# A nanobody against the helical face of an ArsR family regulator

The nanobody covered a surface of an ArsR family transcriptional regulator from Clostridia where a helix lay beside a strand. The helix presented a hydrophobic patch of isoleucine, leucine, methionine and tryptophan, bordered by acidic side chains and an arginine.

Target sequence: MDKKELIAKYKERPITGGVFRITNTKNGKYLLGSGIDMKGSKNLFDFSVSTNSCFHLKLKKDWDLYGAKAFEFDVLDEIEKEPDQETKSFAEDLKILEQMWRERLGGDEY

Starting nanobody: QVQLVESGGGLVQVGGSLRLSCVVSGSIHRIILFGWYRQAPGKRREMVADILSTYNINYAGSVKGRFTISRDNAKKTSYLQMNNVKPEDTGVYYCRLVVRDDYWGQGTQVTVSS

Folding the sequences together gives this model.
């Protein structure tokens, strides 16, 4: 596949955003988030763990106490962006989806 | 101009079945959630089932295994299949729609007789 075909294929790739949860496996507390690119969100979390750089300020106290490896990332839900939807509008949809998940989960949120 | 219309309610005998429908009309963004809630006389409105745009489903414990929620995004419609109904299922059933704003239907009465 030549370079021009690869670029065209990438531009046609559907954008998949979603809602993720980061769970402290030592105490069961969790952080909800949403992202317009779930693969990007997962990669960022994995990088944060590998470099021991706290993923989110809300986690800082427990990140320092229990270590990065106490935390696990999982995808709760994913949706594809419509091709003609603006990225800002898509992010708004994902925030609503995140709130619906917050209603489902309850419990100890950071 | 968003409208929700519930239908399919009525009288049903214990152990019987009903299928409720919630049809959405008007100009609307992505429907993030369809939900079904019910309210019996003298009781709080309670969640029965909901279904996300991703088809992830949540049921109240009291209906799990007996009721099935579904959605048809092309028709902007949600269905609640009620099987093996019990007297405690009696109440007004409301459709809930979540997009950017939260919308509720007018309700449809379900009465379960012995």
């Amino acid at each position: 596949m030549d370079k021009k075909e690869l670029i065209a294929k990438y531009k046609e790739r559907p954008i998949t955003g979603g809602v993720f949860r980061i769970t402290n496996t030592k105490n069961g507390k969790y952080l909800l988030g949403s992202g317009i690119d779930m693969k990007g969100s997962k990669n960022l979390f994995d990088f944060s763990v590998s470099t021991n750089s706290c993923f989110h300020l809300k986690l800082k106290k427990d990140w320092d106490l229990y270590g990065a490896k106490a935390f696990e990332f999982d995808v709760l839900d994913e949706i594809e962006k419509e091709p003609d939807q603006e990225t800002k509008s898509f992010a708004e949809d994902l925030k609503i989806l995140e709130q619906m998940w917050r209603e489902r989960l309850g419990g100890d949120e950071y | 101009q968003v409208q929700l219309v519930e239908s399919g309610g009525g009288l049903v005998q214990v152990g019987g079945s009903l299928r409720l429908s919630c049809v959405v009309s008007g100009s609307i963004h992505r429907i993030i959630l369809f939900g079904w809630y019910r309210q019996a006389p003298g009781k709080r409105r309670e969640m029965v089932a909901d279904i996300l745009s991703t088809y992830n489903i949540n049921y109240a414990g009291s209906v799990k295994g007996r009721f099935t929620i579904s959605r048809d995004n092309a028709k902007k419609t949600s269905y609640l299949q009620m099987n093996n109904v019990k007297p405690e299922d009696t109440g007004v059933y409301y459709c809930r729609l979540v997009v950017r704003d939260d919308y509720w239907g007018q309700g449809t009465q379900v009465t379960v007789s012995s």

All structures here were predicted, and every verdict on binding was computed from them rather than measured. Residues are numbered sequentially along each chain, without an antibody scheme. All mutations were in the binder, and each variant was compared with its parent, the best design up to that point.

## CDR1 and CDR2 along the helix

The first variant combined D50V and L52V in CDR2. Asp50 had formed a salt bridge with target Arg104, while Leu52 lay against target Leu97, Met100, Trp101 and Arg104. Under these mutations, predicted affinity fell sharply. No reliable binding pose emerged, but valine could supply neither aspartate's charge nor leucine's reach.

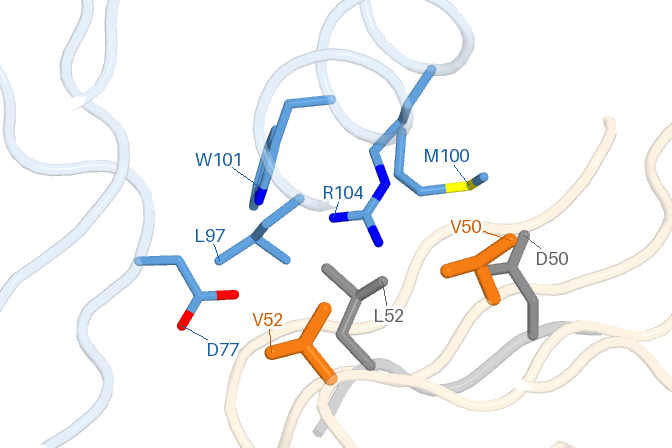
L52V and D50V, with old side chains in gray, new ones in orange and target residues, including Trp101 and Arg104, in blue. Throughout, dashed lines are the polar contacts of just the one model drawn; only those that persist from model to model count as bonds in the text.

R30W and I32L in CDR1 came with N56F in CDR2. Arg30 had touched target Ile79, hydrogen-bonded to Gln85 and paired with Asp93. Ile32 had met target Ile96 and Leu97, and Asn56 target Trp101 and Arg104. Carrying all three, the binder was predicted to attach far less firmly. Its placement was uncertain, and the lost salt bridge was only one possible cause.

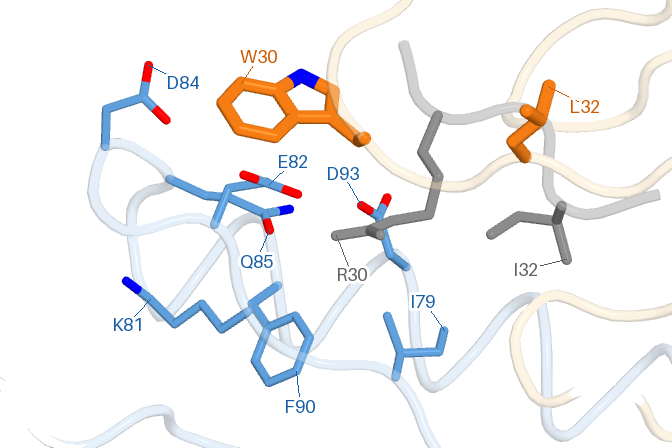
R30W and I32L near target Ile79, Gln85 and Asp93.

L52K and N56D put charges at two positions that had rested on target Trp101. They left the modelled hold much looser, with no dependable pose. Burying charge against a hydrophobic patch was probably costly.

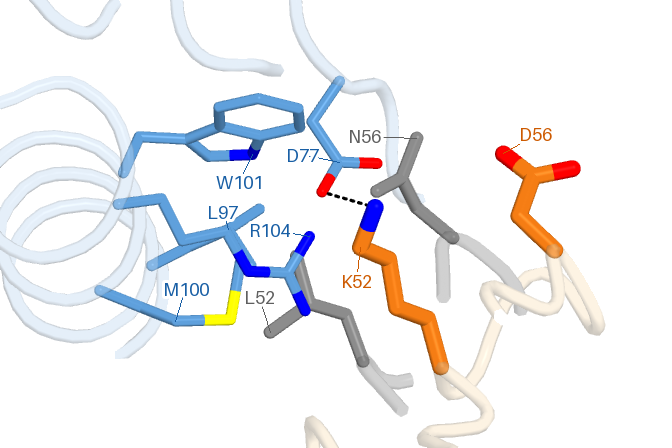
L52K and N56D near target Asp77, Trp101 and Arg104.

D50S replaced only the acidic partner of target Arg104. Predicted affinity went down. The complex could not be modelled confidently, but a neutral serine could not have kept the salt bridge.

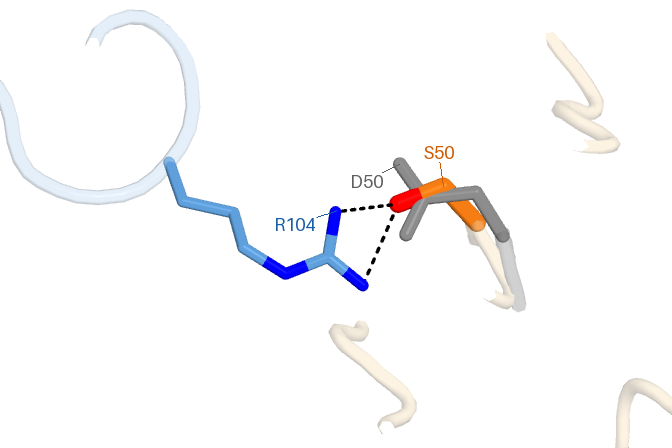
D50S beside target Arg104.

D50N swapped the same acid for an amide of similar size. The binder was expected to attach far less firmly and had no clear pose. Shape alone apparently did not satisfy target Arg104, although why asparagine fared worse than serine remained unexplained.

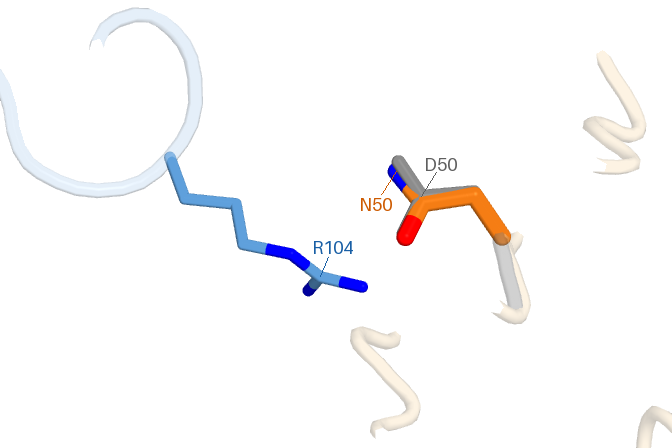
D50N, laid onto the parent's pose, beside target Arg104.

L33P altered a CDR1 leucine that had leaned on target Met100. It left the computed hold much looser and the placement unresolved. Proline may have both removed a hydrophobic contact and distorted the backbone.

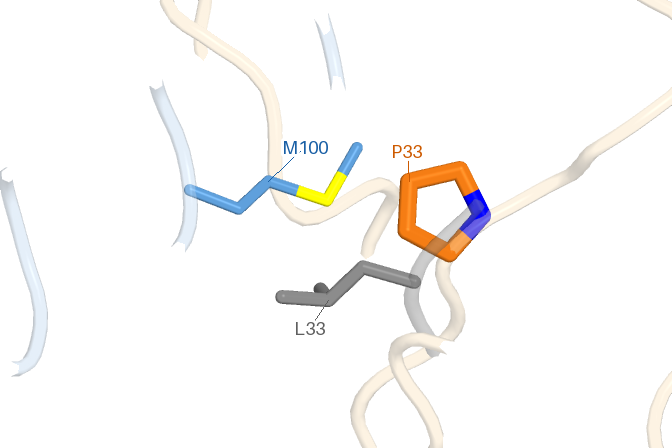
L33P beside target Met100.

## The flanks of CDR2

T54P replaced a threonine that had touched and hydrogen-bonded to Asp77 on the target's strand. Predicted affinity dropped, and no trustworthy pose remained. Proline's inability to donate a hydrogen bond was a plausible cause.

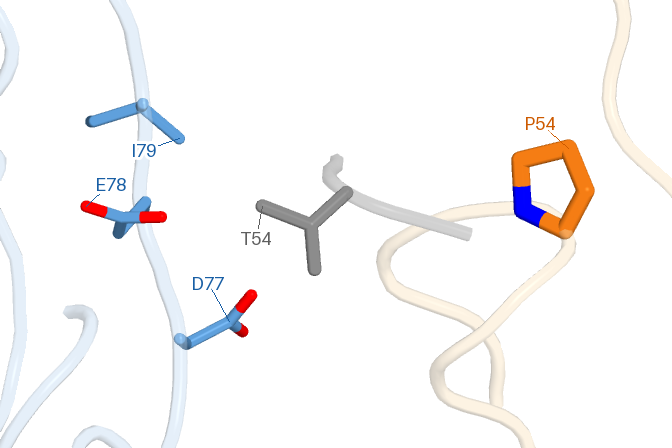
T54P, laid onto the parent's pose, near target Asp77, Glu78 and Ile79.

N58T changed a residue that had only grazed target Arg104. The binder was predicted to attach with about equal firmness, and the mutation was not kept. Thr58 hydrogen-bonded to that arginine, perhaps gaining little over bonding to water.

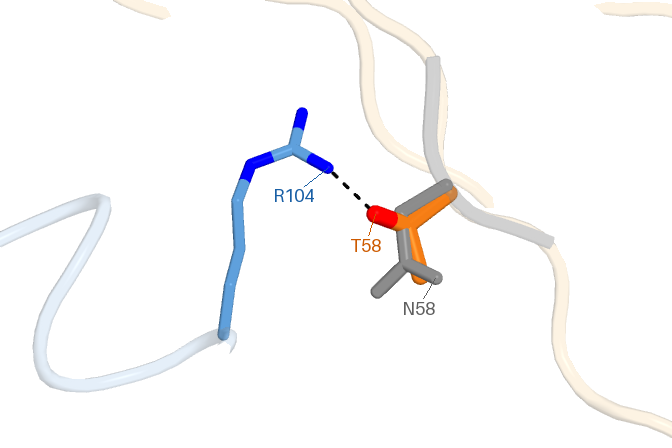
N58T beside target Arg104.

## The hydrophobic patch and its charged rim

I32P was paired with R100S in CDR3. Ile32 had covered target Ile96 and Leu97, while Arg100 had hydrogen-bonded to target Ser89, paired with Glu92 and touched Ile96. Together they left the modelled hold much looser, without a credible pose. Lost packing, lost charge or both could have been responsible.

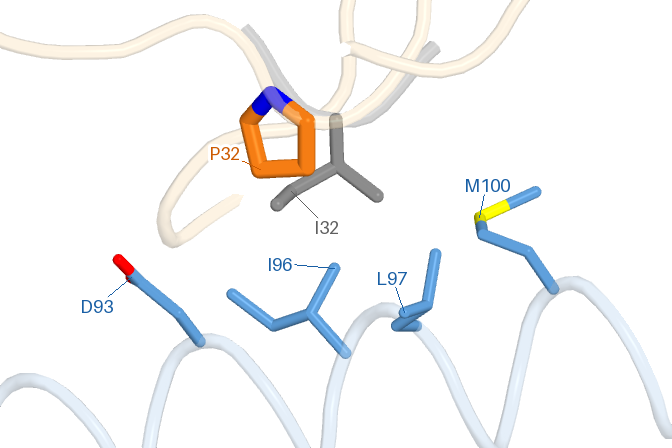
I32P near target Asp93, Ile96 and Leu97.

L33Y and D50G changed the partners of target Met100 and Arg104, respectively. Predicted affinity declined. The geometry was uncertain, but the result matched the other losses of negative charge at binder position 50, so the tyrosine could not be judged separately.

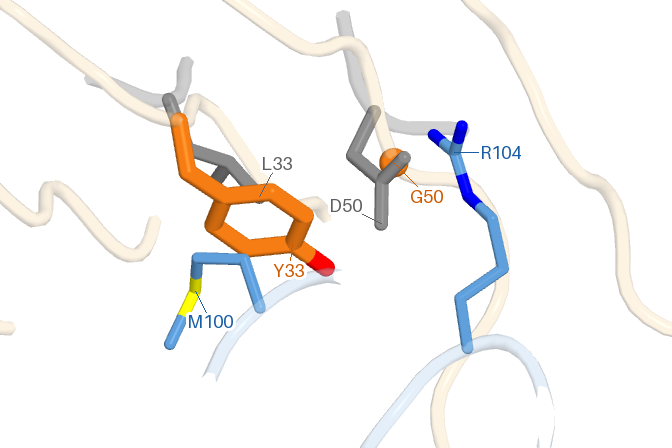
L33Y and D50G near target Met100 and Arg104.

R30H and L52Y replaced the arginine paired with target Asp93 and the leucine on the hydrophobic patch. Carrying both, the binder was expected to attach far less firmly and could not be placed reliably. Histidine, shorter and mostly neutral, probably made a poor substitute, and tyrosine may have crowded the patch.

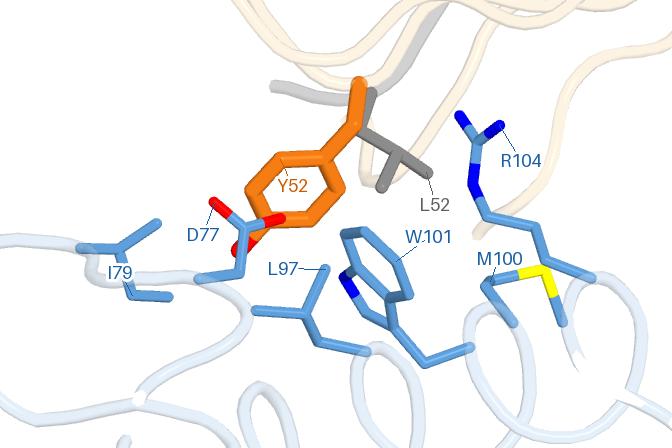
L52Y, laid onto the parent's pose, near target Leu97, Met100 and Trp101.

L52P changed that leucine alone. It left the predicted hold looser, again with no settled pose. Proline presumably could not span the surface from target Leu97 to Trp101.

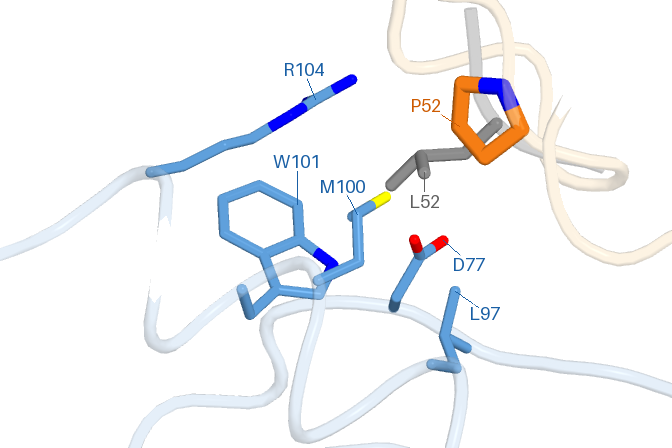
L52P near target Leu97, Met100 and Trp101.

## CDR3 and the ends of the helical face

D101G, still made on the starting design, removed a CDR3 aspartate that had no consistent target contact. Predicted affinity went up, and this variant became the parent. Gly101 made no lasting contact either, but binder Ile32 gained packing against target Asp93, and binder Asn56 gained a hydrogen bond to target Arg104. The benefit seemed indirect, perhaps from a freer loop or less negative charge near an acidic surface.

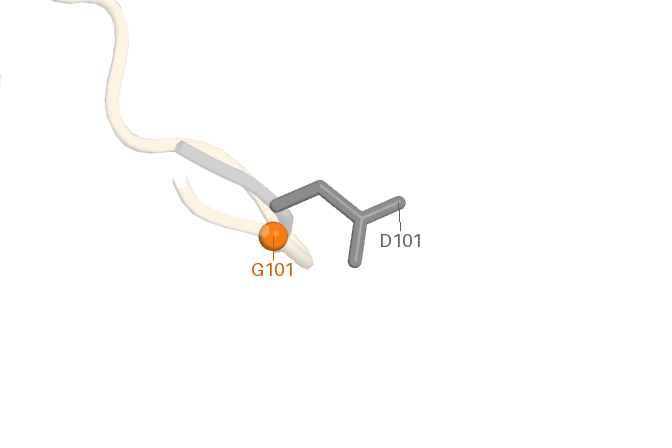
D101G, with no target residue close enough to be drawn.

N58F, V99T and R100K came together. Asn58 had brushed target Arg104, Val99 had brushed target Ile96, and Arg100 in this parent engaged target Ser89, Glu92 and Asp93. The binder was predicted to attach more firmly, and all three were carried forward. Phe58 lay against target Trp101 and Arg104, while Thr99 stayed peripheral and Lys100 kept the arginine's partners. Nearby, binder Asn56 traded its backbone bond to target Arg104 for a hydrogen bond to Asp77, and binder Leu52 lost some packing. The new aromatic contact was a plausible source of the gain, though no variant isolated it.

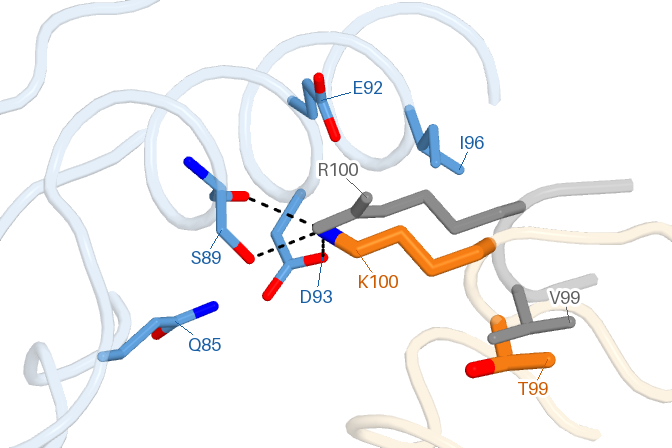
R100K and V99T near target Ser89, Glu92, Asp93 and Ile96.

## Between helix and strand

R30H, I32M and N56T altered three contacts. Arg30 had reached target Ile79, Gln85, Asp93 and the Glu80 backbone. Ile32 had covered target Asp93, Ile96 and Leu97, and Asn56 had bridged target Asp77 and Trp101. The mutations left the computed hold much looser. Thr56 preserved its contacts, but His30 made only a hydrogen bond to target Asp93, and Met32 lost target Leu97, suggesting that the damage lay in CDR1.

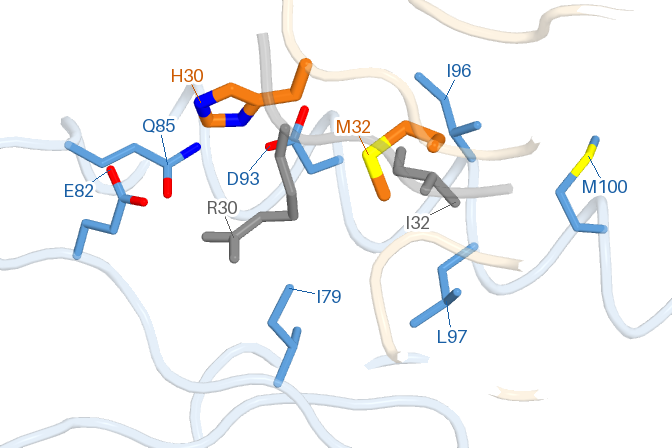
R30H and I32M near target Ile79, Gln85, Asp93 and Leu97.

I32F and D50E enlarged the isoleucine on the helix and the acid paired with target Arg104. Predicted affinity went down. Phe32 additionally reached target Met100 and Glu50 kept the salt bridge, but binder Leu52 lost target Leu97, and binder Asn56 lost its bond to target Asp77. The larger side chains may have displaced their neighbours.

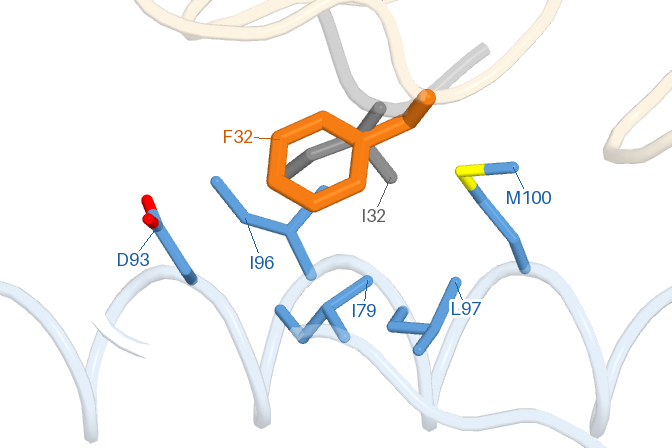
I32F near target Ile96, Leu97 and Met100.

S53G trimmed a CDR2 serine that had skimmed target Asp77, while K100R restored arginine opposite target Ser89, Glu92 and Asp93. Carrying both, the binder was expected to attach more firmly, and it became the parent. Arg100 kept the polar contacts and added packing against target Glu92. Binder Leu52 regained target Met100, although binder Leu33 lost it and binder Arg96 lost its salt bridge to target Glu103. Glycine may have let CDR2 settle, but the two contributions could not be separated.

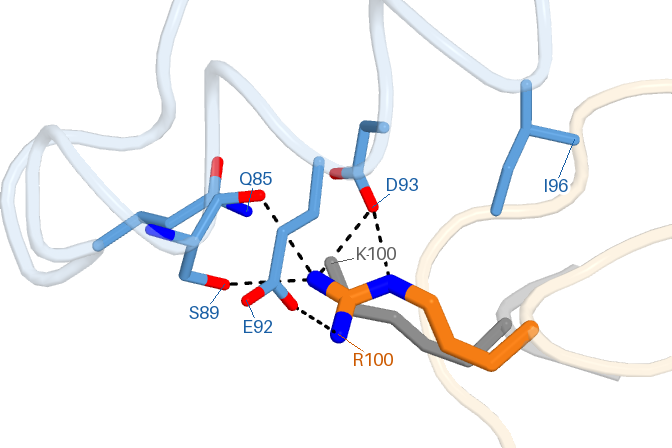
K100R near target Ser89, Glu92 and Asp93.

R30W, this time alone, replaced the arginine linking target Glu80, Gln85 and Asp93. It left the modelled hold much looser. Trp30 lay against target Ile79, Asp93 and Leu97 but made none of the polar bonds, and binder Arg100 lost target Glu92. Hydrophobic bulk apparently could not replace a charged hydrogen-bond network.

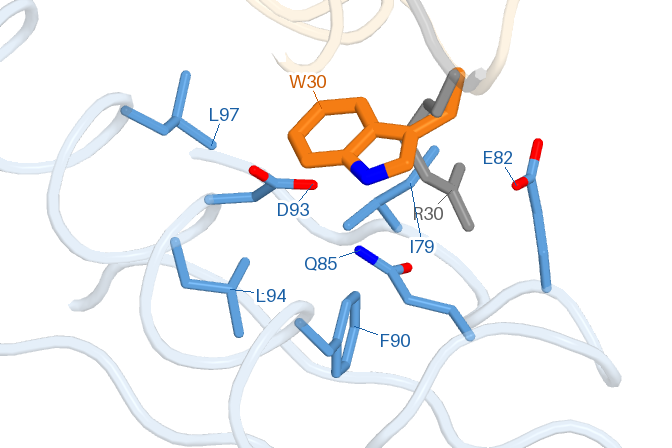
R30W, with the parent laid onto the new pose, near target Ile79, Gln85 and Asp93.

G53D, N56F and R96H were combined. Gly53 had lightly touched target Asp77 and Leu97, Asn56 had bridged target Asp77 and Trp101, and Arg96 had skimmed target Met100 and Glu103. Predicted affinity fell. Phe56 touched both former partners but lacked the hydrogen bond, Asp53 grazed target Ile79, and His96 had no stable contact. Binder Arg30 also lost its bond to target Gln85. Those losses, or added negative charge near the acidic strand, may have accounted for the decline.

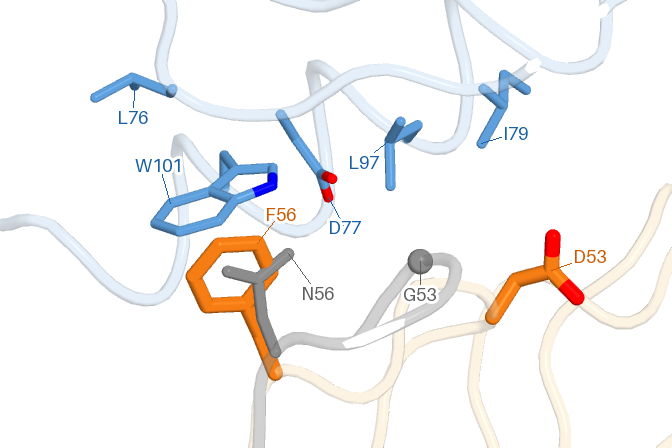
N56F and G53D near target Asp77, Ile79 and Trp101.

## The whole interface

The best design carried S53G, N58F, V99T and D101G, and was predicted to bind far better than the starting nanobody.

Final sequence: QVQLVESGGGLVQVGGSLRLSCVVSGSIHRIILFGWYRQAPGKRREMVADILGTYNIFYAGSVKGRFTISRDNAKKTSYLQMNNVKPEDTGVYYCRLVTRGDYWGQGTQVTVSS

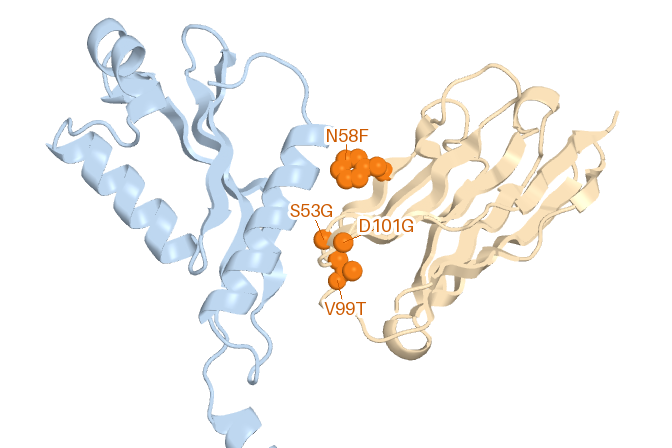
The final complex, with the target in pale blue, the binder in pale orange and side chains that differ from the start as orange spheres.

The predictions favored a hydrophobic centre flanked by matched charges. Binder Ile32, Leu52, Phe58 and Val98 supplied aliphatic and aromatic cover for target Ile96, Leu97, Met100 and Trp101. At one end, binder Arg30 and a long cation at position 100 (arginine in the best design) met the acidic stretch at target Glu92 and Asp93. At the other, binder Asp50 paired with target Arg104, while a small polar side chain at position 56 bonded to target Asp77. Glycine was preferred to aspartate at binder position 101.

The predictions disfavored replacing binder Arg30, neutralizing Asp50, and placing proline at positions 33, 52 or 54. Less certainly, because the evidence came from combined mutations, they also argued against charge at position 52, extra bulk at 32 and new acids facing the target's strand.